Researcher: The target is a probable glycine cleavage system H protein: MKVKDYDVPEDLLYTKDHEWVRLEAEEAVVGITHYAAEMLHDVVFVTLPSLGAKVEAGKAVANVESVKSVSDVFSPLSGVVTSVNQELTQHPELINQDPYGRGWFFRAKLTSLEAERGGLMDPSSYAKLLEELVAQEG
The starting binder is a nanobody: QVQLQESGGGLVQPGGSLRLSCAASGSSFGLYKMGWYRQAPGKQRELVAAITPSGSTDYADSVKGRFTISRDNAKNTVYLQMNSLKPEDTAVYYCTAVRLFSGEKYWGQGTQVTVSS

Here is the predicted structure of the unmutated complex.
Amino acid sequence: MKVKDYDVPEDLLYTKDHEWVRLEAEEAVVGITHYAAEMLHDVVFVTLPSLGAKVEAGKAVANVESVKSVSDVFSPLSGVVTSVNQELTQHPELINQDPYGRGWFFRAKLTSLEAERGGLMDPSSYAKLLEELVAQEG
Amino acid sequence: QVQLQESGGGLVQPGGSLRLSCAASGSSFGLYKMGWYRQAPGKQRELVAAITPSGSTDYADSVKGRFTISRDNAKNTVYLQMNSLKPEDTAVYYCTAVRLFSGEKYWGQGTQVTVSS
């Protein structure tokens, strides 16, 4: 689905902070949305979590630097990091070019999914949030 | 545009408490990262606390465990509960609103907090 020019894949979950989650059994893949990437403009640097790091829902887990701004990225769910996208070290622009594919940040084995899943937004709820933001932008 | 109005500052003794409030108007408050900065005389303005639309928080090391940021999206208001106040907390406190990822930032007028005997 789309809101204006912003893609909202229907197979993902979202946060109000513009993170996306792809659930894969007891693991999740995490990144930032197309909207977030557009607001950043050209991404030039990303700090990713370490393998084996414990991440907690709502705590900063990564950092994105662009020509325009520097932003923390918060973990949508609690877990332990099992993989990080090392392509972003040399090619942070993949976040802009392919935010839902090659622009992924990290994968984690989830520790509290049942307790935390209800805090995530489905695609239609995230799309409504984007409609409100786009309306403010004129 | 977002307009921000702080209140709740004042004079308090060391060890005391204050609660700052910041009322926002002019747009959808719930979609902004809200925060508090402070500036003491002769010092640079520094981040004190921030809270995202989802409720994720961040604090300066100097205030962790003593200050709590919270938000009430229905009232378009962000709060800073300040406990165990010290003389070094004396500053003008500014409310901020930041559009996520774009970094566009709005500032309030500031409210004075003075911690003194």
How does it sit?

Modeller: Structures, and any gain, loss or lack of change in binding, are computed rather than measured. Numbering is sequential along each chain. CDR1 lies against the target's helix around L133, CDR2 hydrogen-bonds to target D17, and CDR3 sets F101 among target H18, I32, A36, L40 and S71. Every swap is in the binder and is judged against the reference, the best design so far.

Researcher: P53 packs on target K16; S56 packs on target G58 and F74, bonding to G58's backbone. What's your verdict on P53->V with S56->R: help, hindrance or neither?

Modeller: A large predicted hindrance. No reliable pose emerges. Losing proline's rigidity or crowding in arginine could each disturb CDR2.

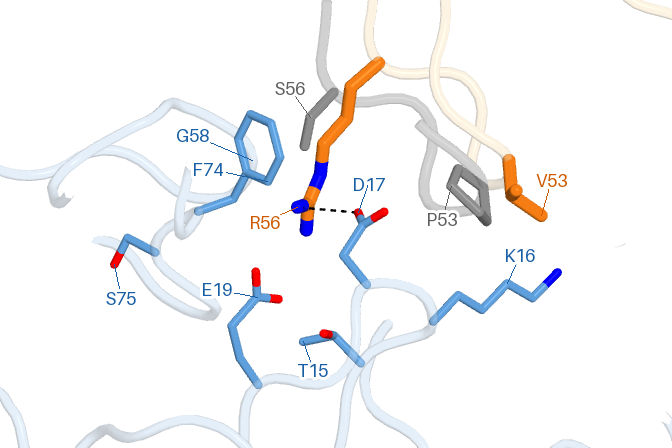
P53->V and S56->R near target K16, G58 and F74, with old side chains gray, new ones orange and target residues blue. Throughout, dashed lines are the polar contacts of just the one model drawn; some don't hold up in repeat predictions, and the text doesn't count them.

Researcher: S28 hydrogen-bonds to target E132 and Q136. Will S28->G, with S56->N beside target G58, bind worse?

Modeller: No, better by prediction, and this becomes the reference. G28 only grazes Q136, but N56 keeps the packing and bonds to target D17, while binder S54 gains bonds to the K16 and D17 backbone. That richer network may outweigh the loss.

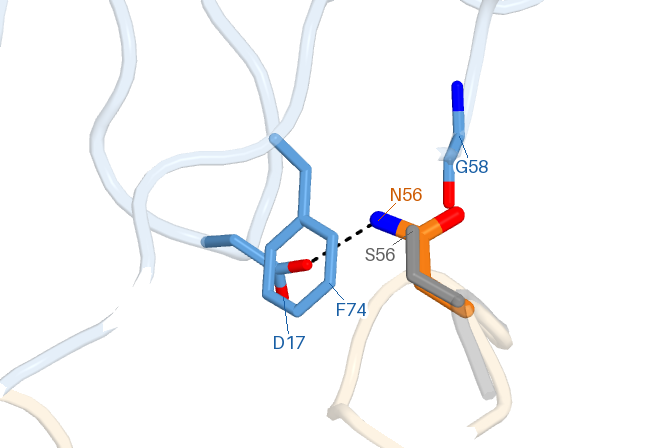
S56->N with target D17, G58 and F74.

Researcher: R99 forms a salt bridge with target E137, and F101 fills the pocket by target L40. Are R99->K and F101->Y beneficial?

Modeller: Yes, predicted beneficial, and both carry forward. K99 only brushes Q136 and E137, while Y101 keeps phenylalanine's contacts, including a backbone bond to target S69. The contacts don't explain the gain.

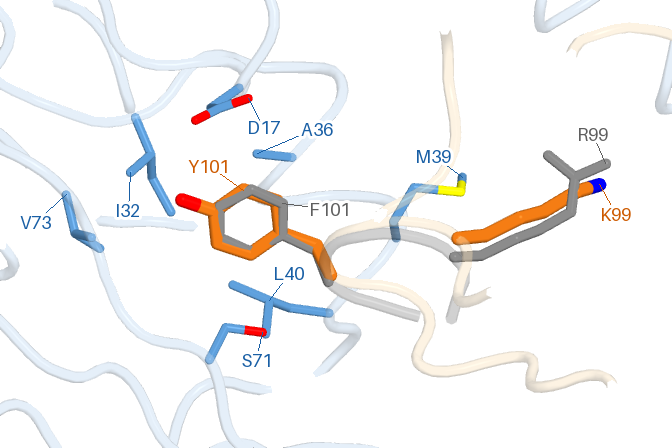
F101->Y and R99->K, with target I32, A36, L40 and S71.

Researcher: L100 packs on target D17 and H18, next to Y101 in its pocket. Assume L100->F and Y101->F. Does binding drop?

Modeller: Yes, it's predicted to drop sharply. Yet F100 adds target F74 and F101 keeps the pocket contacts. Extra bulk or the missing hydroxyl might be responsible.

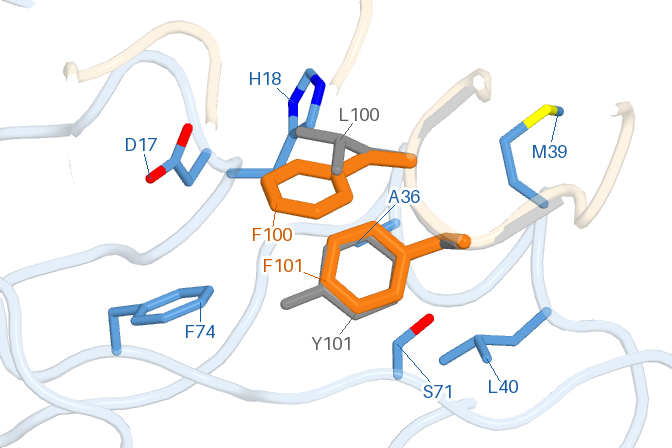
L100->F and Y101->F near target D17, H18, L40 and F74.

Researcher: Y32 grazes target Q136, and S102 packs on target M39. Your verdict on Y32->H with S102->E?

Modeller: A major hindrance, as modelled, though both contacts persist. A charge beside greasy methionine may be costly, but the histidine could matter too.

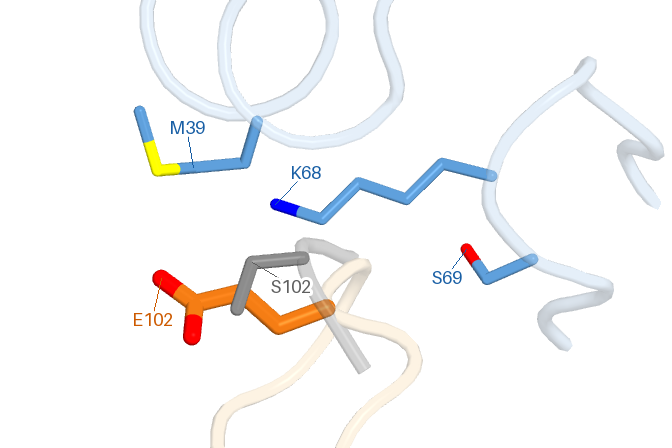
S102->E with target M39, K68 and S69.

Researcher: At the light Q136 contact and the pocket, will Y32->R with Y101->F bind worse?

Modeller: Yes, far worse in the prediction, with no dependable pose. Phenylalanine fitted in the starting design, which casts suspicion on arginine without isolating it.

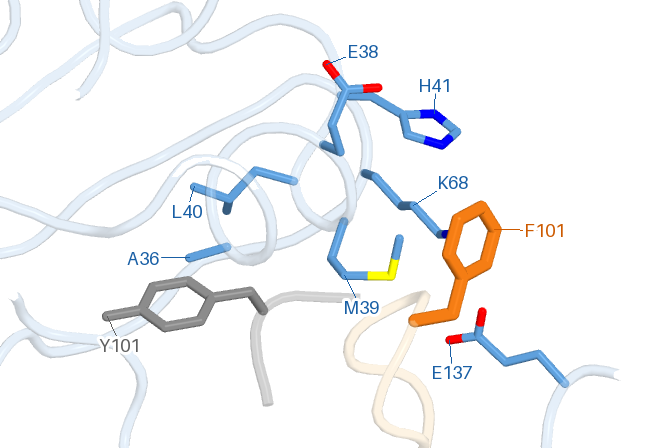
Y101->F laid onto the reference pose, near target A36, M39 and L40.

Researcher: G28 skims target E132 and Q136; S54 bonds to target K16 and D17. Can G28->K with S54->F be considered beneficial?

Modeller: No, it's predicted to be highly detrimental. K28 still only skims. F54 packs on target T15, D17 and G119 but keeps just its backbone bond, and binder S27 loses its bond to Q136. K99 gains a bridge to E137, but packing probably can't replace serine's hydrogen bonds.

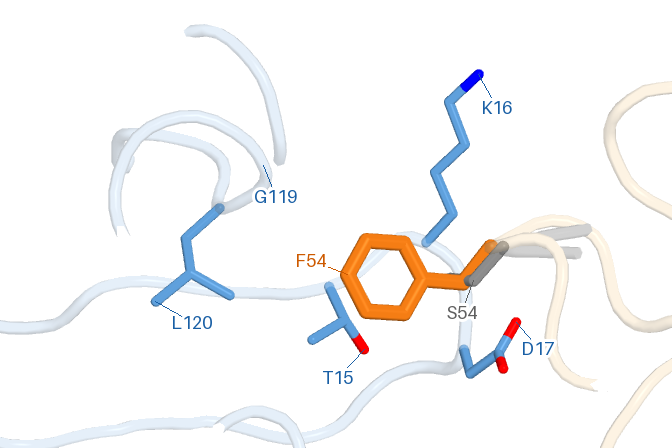
S54->F with target T15, K16, D17 and G119.

Researcher: D58 sits near the like-charged target D72. Assume D58->K, plus S54->I at the D17 contact. Does binding fall?

Modeller: Yes, a steep fall is predicted, and no convincing pose forms. Isoleucine lacks serine's hydroxyl, a plausible cause, though lysine may contribute.

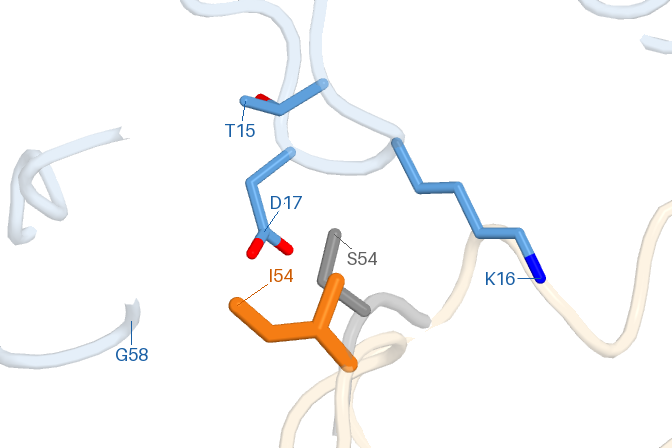
S54->I near target T15, K16 and D17.

Researcher: How do you judge G28->Y, at the edge by target Q136, with Y101->N in the pocket?

Modeller: A severe predicted hindrance, leaving the pose uncertain. Small, polar asparagine probably can't fill the ring's largely hydrophobic site.

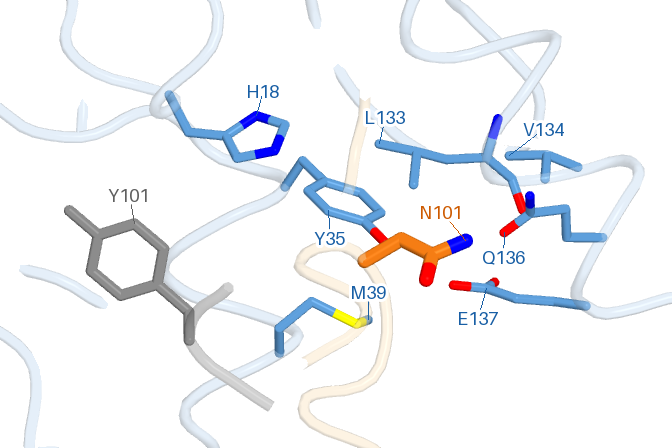
Y101->N laid onto the reference pose, with target H18, Y35 and M39.

Researcher: T52 bonds to target D17 and packs on target F74. Will T52->M, with Y101->R in the pocket, bind worse?

Modeller: Yes, much worse computationally, without a trustworthy pose. Methionine gives up a hydroxyl and arginine brings charge to a greasy site, so both anchors may suffer.

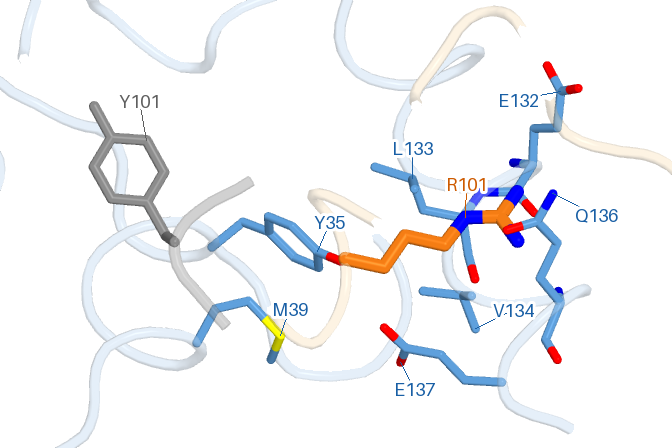
Y101->R laid onto the reference pose, with target Y35, M39 and L133.

Researcher: Y32 brushes target Q136 and P53 rests on target K16. Are Y32->L and P53->R beneficial?

Modeller: No, strongly detrimental by prediction. The binder shifts: L32 meets target D72, while R53 bridges to D17 and packs on F74. Binder S27 loses its bond to Q136, and L31 leaves target L129 and E132. The new contacts seem to cost CDR1 its grip.

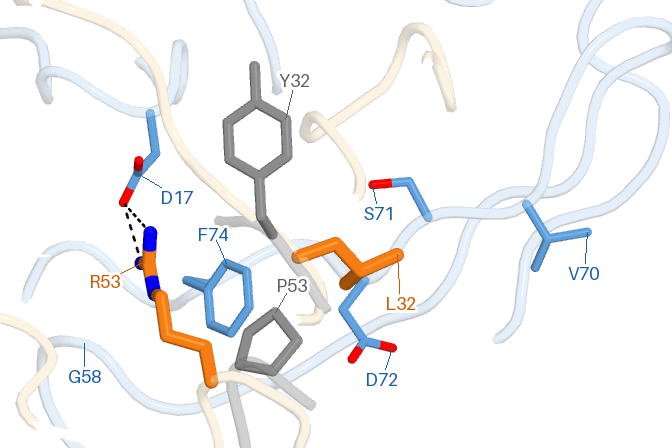
P53->R and Y32->L near target D17, D72 and F74, with the old binder laid onto the new pose.

Researcher: Assume D58->K, by target D72, and S102->W, on target M39. Does binding drop?

Modeller: Yes, it's predicted to plunge. K58 does bridge to D72, but W102 only grazes target M39, K68 and S69, and binder P53 leaves K16. Tryptophan may be too large to settle there.

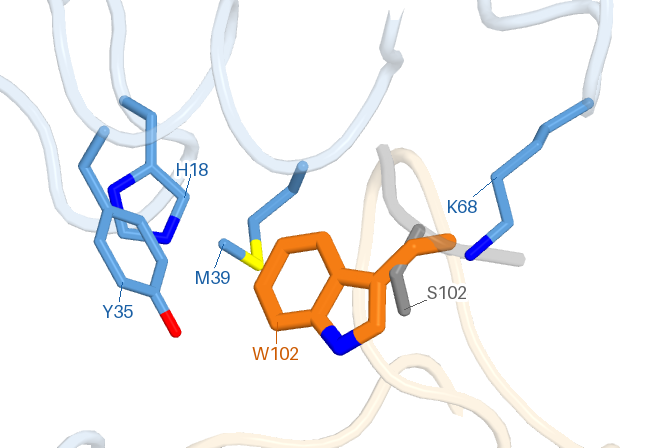
S102->W with target H18, Y35, M39 and K68.

Researcher: G28 and Y32 both lightly touch target Q136, and G28 also E132. Your verdict on G28->S with Y32->F?

Modeller: Neither help nor hindrance, the prediction says, so the reference stays. The contacts remain faint, suggesting Y32's hydroxyl matters little.

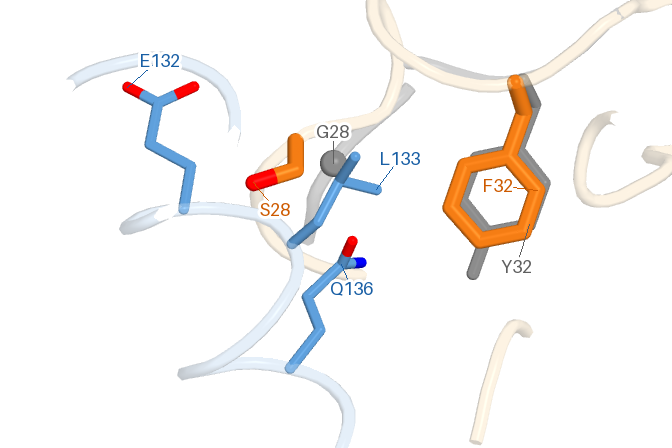
G28->S and Y32->F near target E132, L133 and Q136.

Researcher: S54 and N56 both bond to target D17. Will S54->G with N56->D bind worse?

Modeller: Yes, far worse as modelled. G54 keeps only its backbone bond, and D56 only its packing on target G58. Binder L31 and P53 also lose contacts, though K99 bridges to E137. The swaps remove hydrogen-bond donors and put an acid near D17, probably repelling it.

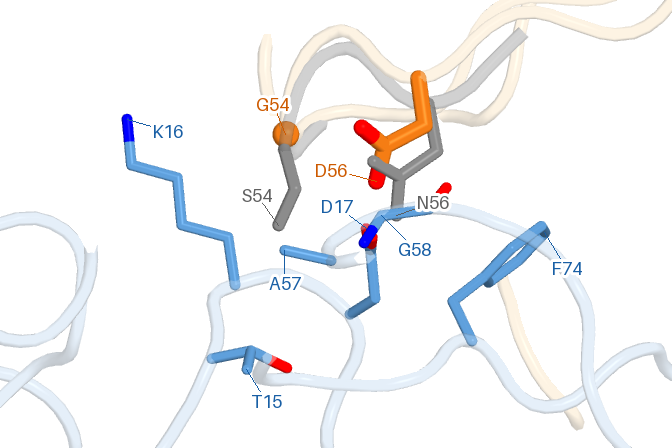
S54->G and N56->D with target K16, D17, G58 and F74.

Researcher: S27's backbone bonds to target Q136, which G28 skims along with E132. Are S27->I and G28->S beneficial?

Modeller: Yes, predicted beneficial, giving a new reference. I27 makes no lasting contact, but S28 bonds to Q136 and target L133's backbone. Binder L31 trades L129 and E132 for target Y35 and E137, and S54 adds packing on D17. Serine made no such bonds alongside Y32->F, so isoleucine may reposition the loop.

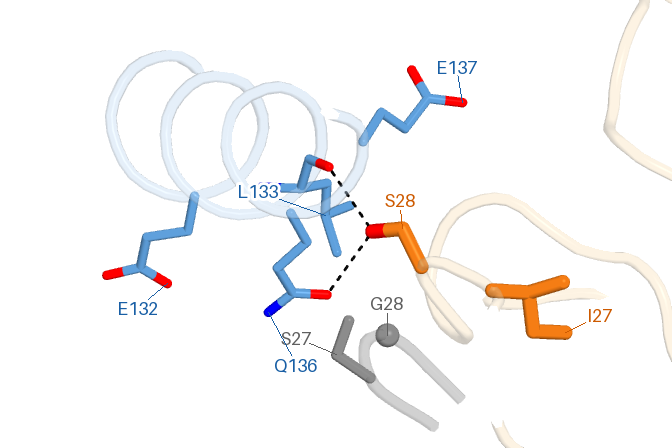
S27->I and G28->S near target E132, L133, Q136 and E137.

Researcher: Which design is best overall?

Modeller: That one, carrying S27->I, S56->N, R99->K and F101->Y, with S28 restored. It has a confident interface and is predicted to bind far better than the start: QVQLQESGGGLVQPGGSLRLSCAASGISFGLYKMGWYRQAPGKQRELVAAITPSGNTDYADSVKGRFTISRDNAKNTVYLQMNSLKPEDTAVYYCTAVKLYSGEKYWGQGTQVTVSS

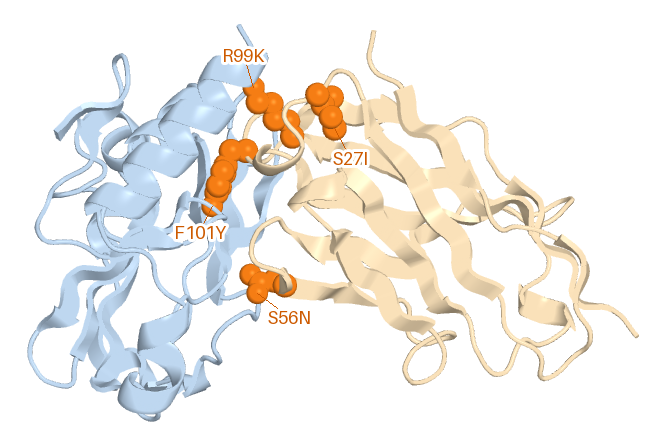
The final complex, target pale blue and binder pale orange, with side chains that differ from the start as orange spheres.

Researcher: What does this target want?

Modeller: The predictions favor small hydrogen-bond donors around target D17, namely binder T52, S54 and N56, with P53 against K16. They favor an aromatic ring at binder 101, here tyrosine, against target I32, A36, L40 and S71, flanked by L100 and a small S102. Binder S28 and L31 hold the helix around target L133, while K99 and E104 pair with target E137 and K68.

Since swaps came in pairs, individual blame is tentative. Still, the predictions argue against bulk or acid near D17, losing the ring at 101, large or charged residues at 102, and relying on a new salt bridge to offset disturbed contacts.